Our target is C7438_0584, a UPF0297 protein from Bacillota, or possibly one domain of it. The site is a patch of helices and loops that mixes charged side chains with tyrosines.

Here is the target: MEPTDQTRTFSWGEGGEADLVRDILTDVYAALEEKGYDPVGQLVGYLLTGEPAYIPRHRQARNLIRKIPRDRLLEFLVRDYLTREVYPRLSPSAGTSSPDEGKGPSAPGERS

And here is the starting design, a 75-residue minibinder: SKEERRRRILADMREDTREIAELVKAHLPELSPEEKASIRSMLQANIDFLRANFPDDEEADEIAQEAANILKLLL

Backbone model:
Amino acid sequence: MEPTDQTRTFSWGEGGEADLVRDILTDVYAALEEKGYDPVGQLVGYLLTGEPAYIPRHRQARNLIRKIPRDRLLEFLVRDYLTREVYPRLSPSAGTSSPDEGKGPSAPGERS
Amino acid sequence: SKEERRRRILADMREDTREIAELVKAHLPELSPEEKASIRSMLQANIDFLRANFPDDEEADEIAQEAANILKLLL
């Protein structure tokens, strides 16, 4: 499956990355809230630009967010949202490139 | 301790504020309206945090004033 990951520093599919992201974002979010920042706005700014000023040093948030590369964090968030909120609405035939809206989702949730 | 926590928080706030100030000074002509709004929001949040958590603290007042001075450059 994963043919060869020369570094193999993480284990995809084992939940280790999910636990890491959860722990980091929990602490970073709390730090942002405590400082009165808009957590979503700050995280989006950080993800889009890489500018560390979006994430304060407060409660080690700057150091915590740096433990995961921005592109990996962004990929995880996108995949997580799609898995939880989008794929269930597409039904078991989510791989269909052309949405036959009345056909693919014969499972529960044929209506949105 | 409370004094050690206070010193750490204020040191972090000072560094964060200086970092934002350096961004503004270096890039002011090129900042988009969205970037300016984001920086204004961060500076205001820093001021509000310092006032709420360290209301009688001279060092906190200095950091808040630094943030306020930078905020004026963005108006």
């Amino acid at each position: 499956m994963e043919p060869t990951d020369q570094t193999r520093t993480f284990s995809w599919g084992e939940g280790g990355e999910a636990d890491l992201v959860r722990d980091i974002l929990t602490d970073v979010y709390a730090a942002l809230e405590e400082k009165g920042y808009d957590p979503v706005g700050q995280l989006v700014g950080y993800l889009l630009t890489g500018e560390p000023a979006y994430i304060p040093r407060h409660r080690q948030a700057r150091n915590l967010i740096r433990k995961i590369p921005r592109d990996r964090l962004l990929e995880f968030l996108v995949r997580d949202y799609l898995t939880r909120e989008v794929y269930p609405r597409l039904s078991p035939s989510a791989g269909t490139s052309s949405p036959d809206e009345g056909k693919g989702p014969s499972a529960p949730g044929e209506r949105s | 301790s409370k004094e050690e926590r206070r010193r750490r928080i204020l040191a972090d706030m000072r560094e964060d504020t200086r970092e934002i100030a350096e961004l503004v000074k270096a890039h002011l002509p090129e900042l988009s309206p969205e970037e300016k709004a984001s920086i204004r929001s961060m500076l205001q949040a820093n001021i509000d945090f310092l006032r709420a958590n360290f209301p009688d603290d001279e060092e906190a007042d200095e950091i808040a004033q630094e943030a306020a001075n930078i905020l004026k450059l963005l108006l």

Every structure and binding outcome that follows was computed, and none was measured at the bench.

In the starting model, the binder's first helix set D16 and E19 against the target's R57 and R62. On its second helix, M42, A45 and N46 gathered around the target's Y37. Each candidate was made from, and compared with, the best design so far, which we will call the incumbent.

We began with R5Y, E15H, E19D and F49L, which were expected to reduce affinity sharply. The incumbent's E15 and E19 had met the target's R57 and its F49 the target's K35, while R5 had no steady partner. The candidate could not be placed reliably, so no edit could be singled out.

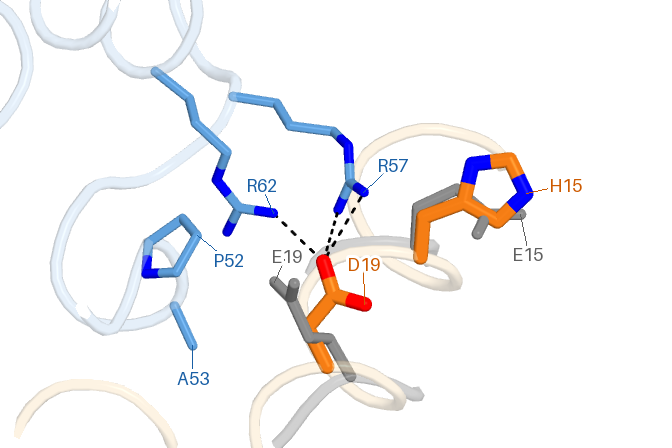
E19D and E15H near the target's A53, R57 and R62, with old side chains gray, new ones orange and target residues blue. Here and below, any dashes link polar atoms that lie close in one sampled model; the text counts only contacts that most of the models share.

With E15N, L23K, N46Y and F49Y, computed binding fell steeply. Lysine might have suited the target's E51, where L23 had rested, but tyrosine at 46 replaced a small hydrogen-bonding partner of the target's Y37. No dependable complex emerged to test either idea.

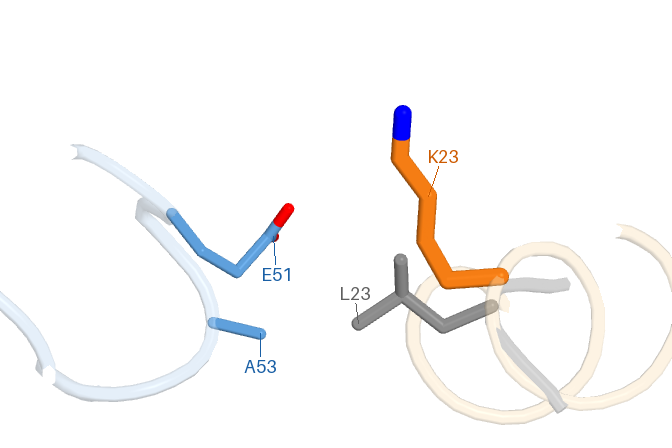
L23K, overlaid on the incumbent's pose, near the target's E51 and A53.

N46R and F49Y together were expected to make a much weaker binder. Its placement was again uncertain. A long, positive arginine may fit poorly beside the target's Y37 and K35, though the hydroxyl added at 49 could also have mattered.

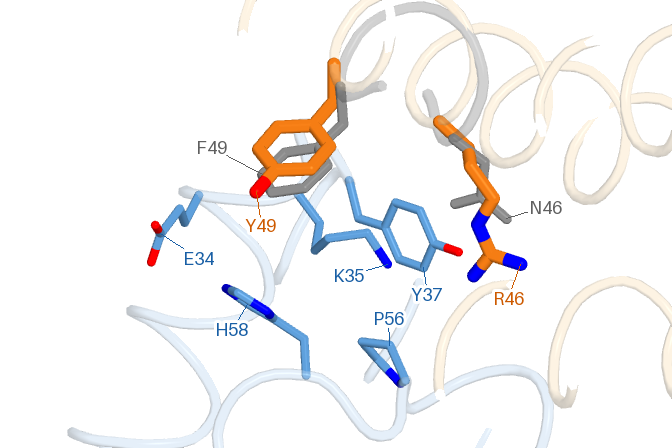
N46R and F49Y, overlaid on the incumbent's pose, near the target's K35 and Y37.

Next came D12V, E15D, E19Q and F49K, and computed binding went down. The binder moved to a different pose, where none of the edited positions kept steady contact. Removing acids near the target's R57 and adding a lysine near its K35 plausibly made that positive surface less welcoming.

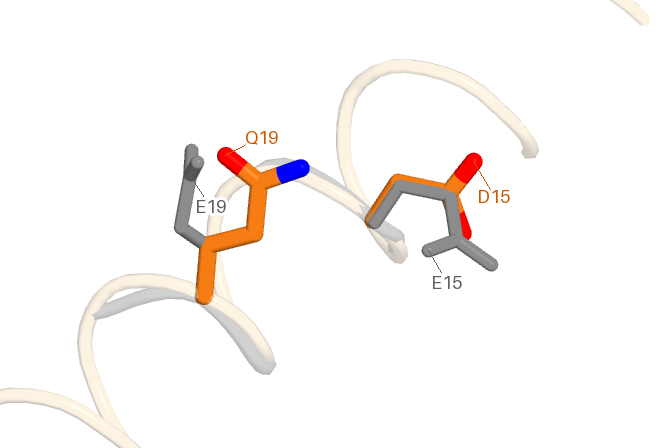
E19Q and E15D, with the old binder overlaid on the new pose and no target residue close enough to draw.

R5S, E19Q, L23F and M42F were expected to reduce affinity greatly. Glutamine could not keep E19's salt bridges, and a rigid ring replaced the flexible methionine against the target's Y37 and Q42. Without a trustworthy pose, these remained only suspects.

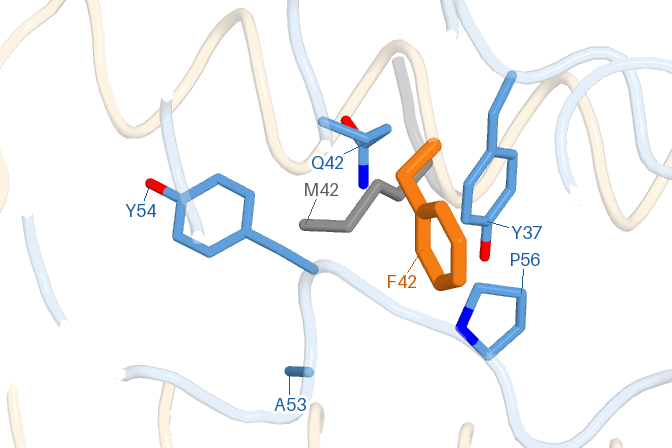
M42F, overlaid on the incumbent's pose, near the target's Y37, Q42 and Y54.

The pairing of E19D and S38A was expected to enhance affinity. Aspartate kept the salt bridges to the target's R57 and R62, but no longer met its A53 or sat close to its negative E51, so the shorter acid may have eased a repulsion. The binder's A38, a good helix former, only grazed the target's Y54, and its M42 gained contact with that ring. Both edits were carried forward in the new incumbent. Notice that E19D had also appeared in the first candidate, so its companions mattered.

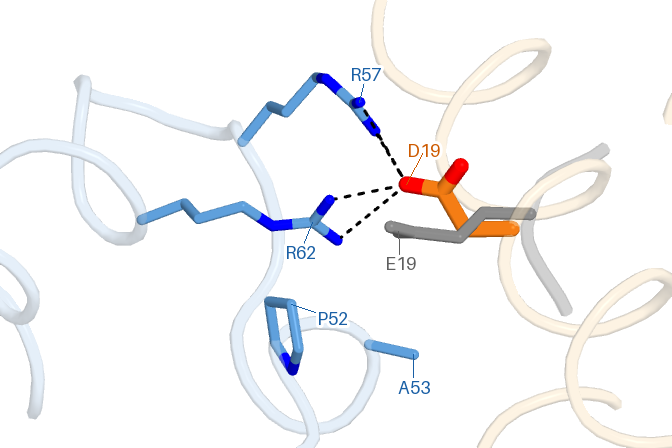
E19D near the target's A53, R57 and R62.

Computed binding dropped a long way with D12F, E35Q, M42Q and N46L. No convincing arrangement was found. Glutamine put a polar group where methionine had lain against the target's Y37 and Y54, and leucine could not make N46's side-chain hydrogen bond.

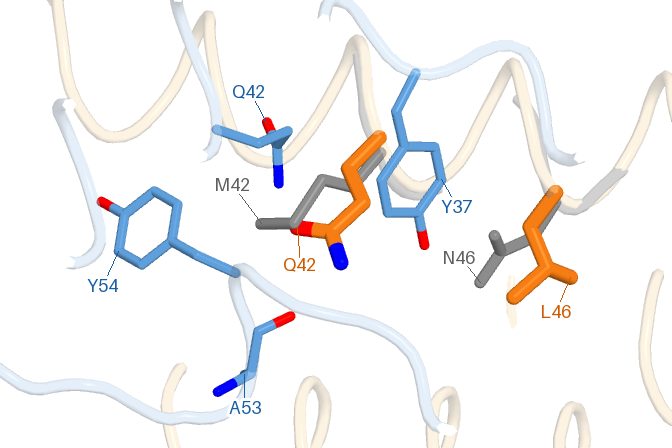
M42Q and N46L, overlaid on the incumbent's pose, near the target's Y37, Q42 and Y54.

A candidate carrying A45Y and N46Y was expected to be a far weaker binder. Both original residues were small and lay against the target's Y37. The added rings may have crowded that loop, although the pose was too uncertain to show it.

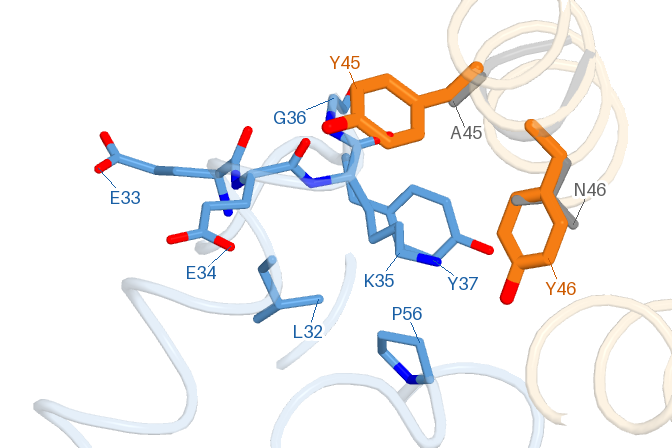
A45Y and N46Y, overlaid on the incumbent's pose, near the target's K35, G36 and Y37.

D16N with M42I was expected to cut affinity heavily. These look like mild edits, yet the binder found no clear position. Asparagine removed the charge that had paired with the target's R57 and R62, while isoleucine is shorter and more branched than methionine. Either could have been responsible.

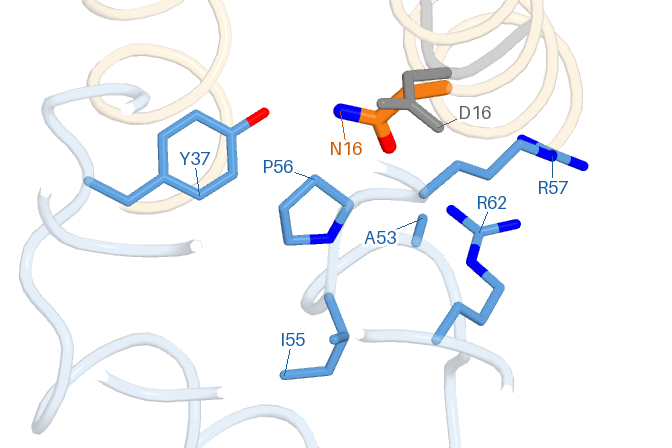
D16N, overlaid on the incumbent's pose, near the target's P56, R57 and R62.

For M13Q, D16F, D19L and L23S, computed binding went far down. Both acids facing the target's arginines became hydrophobic, while the nonpolar residues against its K35 and E51 became polar. That reversal probably spoiled the match, and no reliable complex was predicted.

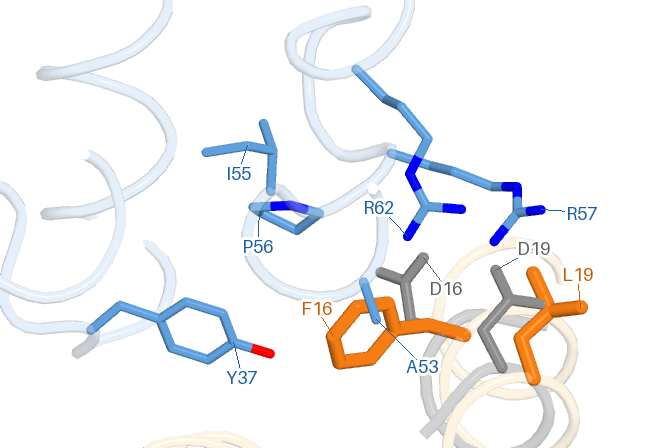
D16F and D19L, overlaid on the incumbent's pose, near the target's R57 and R62.

D19E and L23F were expected to give a weaker binder. Glutamate still bridged to the target's R57 and R62, and phenylalanine touched its E51 as leucine had. The contacts did not explain the decline.

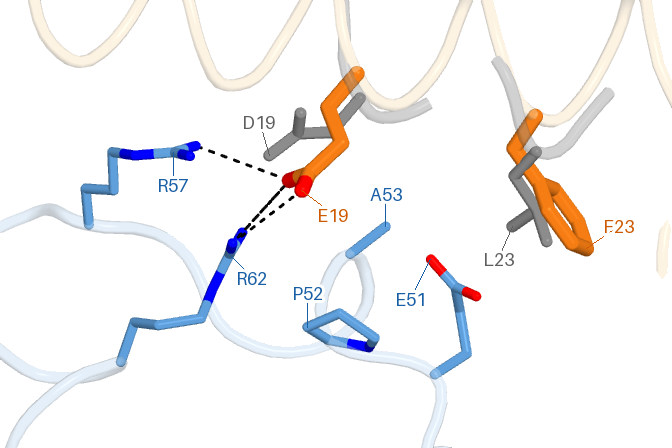
D19E and L23F near the target's E51, R57 and R62.

Then we had D12Y, M42V, A45M and F49R, expected to reduce affinity severely. Valine shortened the reach toward the target's tyrosines, methionine added bulk by its Y37, and arginine brought positive charge toward its K35. The candidate could not be positioned well enough to separate these effects.

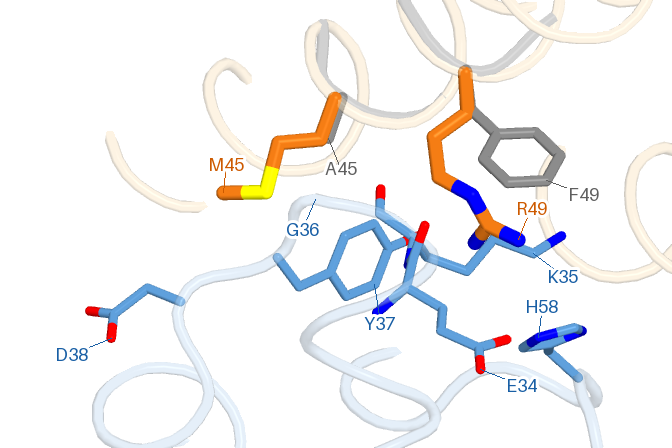
F49R and A45M, overlaid on the incumbent's pose, near the target's K35, G36 and Y37.

With H27K, E34L, I39L and N46D, computed binding went up. The binder's position 34, previously without a steady partner, now laid a leucine against the target's V44 and L48. Its L39 reached the target's Y54, its E35 and A38 settled against that same ring, and E35 also met the target's T49.

The binder's D46 kept the hydrogen bond and packing with the target's Y37, while position 27 still had no lasting contact. The broader hydrophobic surface was a likely reason for the gain, though no edit was tested alone. The whole set was carried forward, and this candidate became the incumbent.

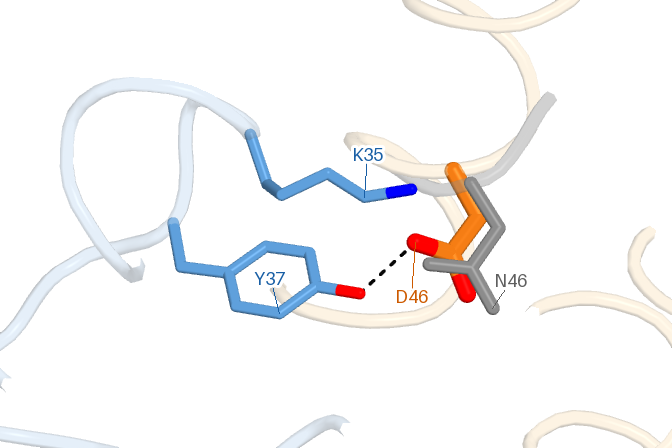
N46D near the target's K35 and Y37.

D19M, L23F, E35Q and D46S were expected to reduce affinity. Methionine traded its predecessor's salt bridges for contact with the target's P52, A53 and R62. F23 kept leucine's partners, but Q35 and S46 retained hydrogen bonds to the target's tyrosines without packing against them. The salt bridge to the target's R57 passed from the binder's D16 to D12, and its L34 lost the target's V44. Poorer charge pairing and looser packing may both have contributed.

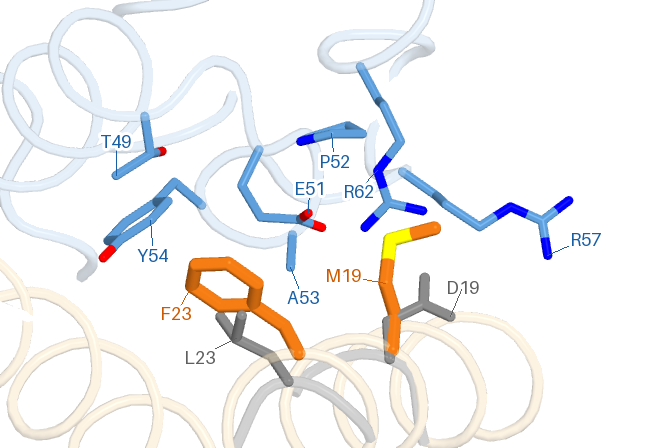
D19M and L23F near the target's E51, A53, R57 and R62.

The combination of D12Y, M13L, E15D and A38M was expected to be a weaker binder. Locally it looked attractive: Y12 hydrogen-bonded to the target's Q60, the backbone of D15 to its R57, and M38 reached its Q42 and G45, while L13 stayed on its K35. But the binder's L34 left the target's V44, and M42 lost its contact with the target's P56. Perhaps the added bulk unseated the second helix.

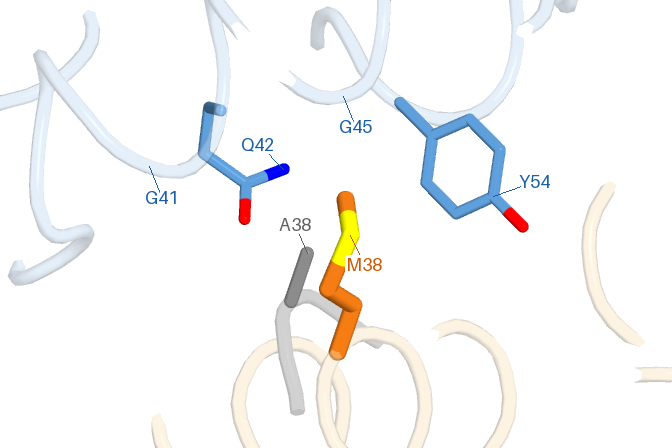
A38M near the target's Q42, G45 and Y54.

Computed binding went down sharply with D19S, I20A, L39F and F49L. Serine offered the target's arginines hydrogen bonds in place of salt bridges. A20 and L49 kept their predecessors' partners, and F39 added the target's A53. The binder's K27 gained a salt bridge to the target's E51, but its E35 lost the target's T49, and its M42 lost the target's Y54 and P56. Those gains apparently could not offset the lost charge and packing.

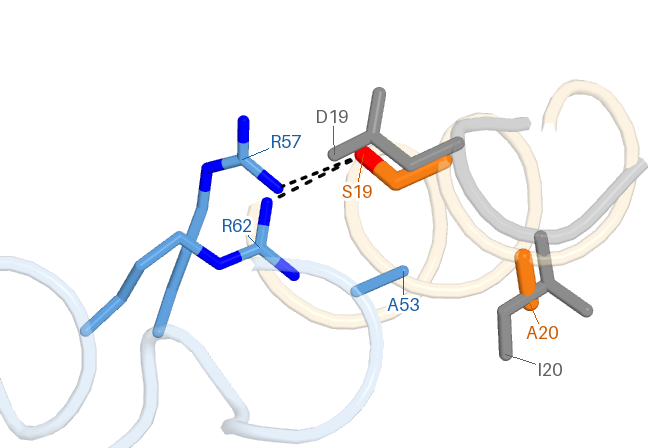
D19S and I20A near the target's A53, R57 and R62.

The best design overall therefore carried E19D, H27K, E34L, S38A, I39L and N46D. It was expected to be a much stronger binder than the start, with a confidently modelled interface.

Here is its sequence: SKEERRRRILADMREDTRDIAELVKAKLPELSPLEKAALRSMLQADIDFLRANFPDDEEADEIAQEAANILKLLL

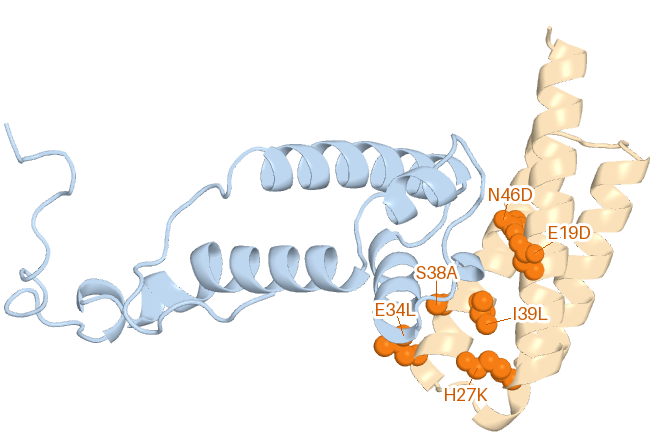
The whole final complex, with the target pale blue, the binder pale orange and side chains that differ from the start as orange spheres.

So what does this target want? Bearing in mind that the edits always came in groups, the predictions favor aspartates at binder positions 16 and 19, facing the target's R57 and R62. They favor leucine at 34 against the target's V44 and L48, and E35, A38 and L39 around its Y54. They also favor a flexible methionine at 42, spanning the target's tyrosines, with alanine at 45 and a small hydrogen-bonding residue at 46 beside its Y37. At the edges, the binder's M13 and F49 covered the target's K35, and its L23 met the target's E51 and Y54.

The predictions argue against removing the charge at 16 or 19, adding bulk at 45 or 46, replacing M42, or putting positive charge at 49. And they suggest judging any new contact by what it displaces elsewhere on the interface.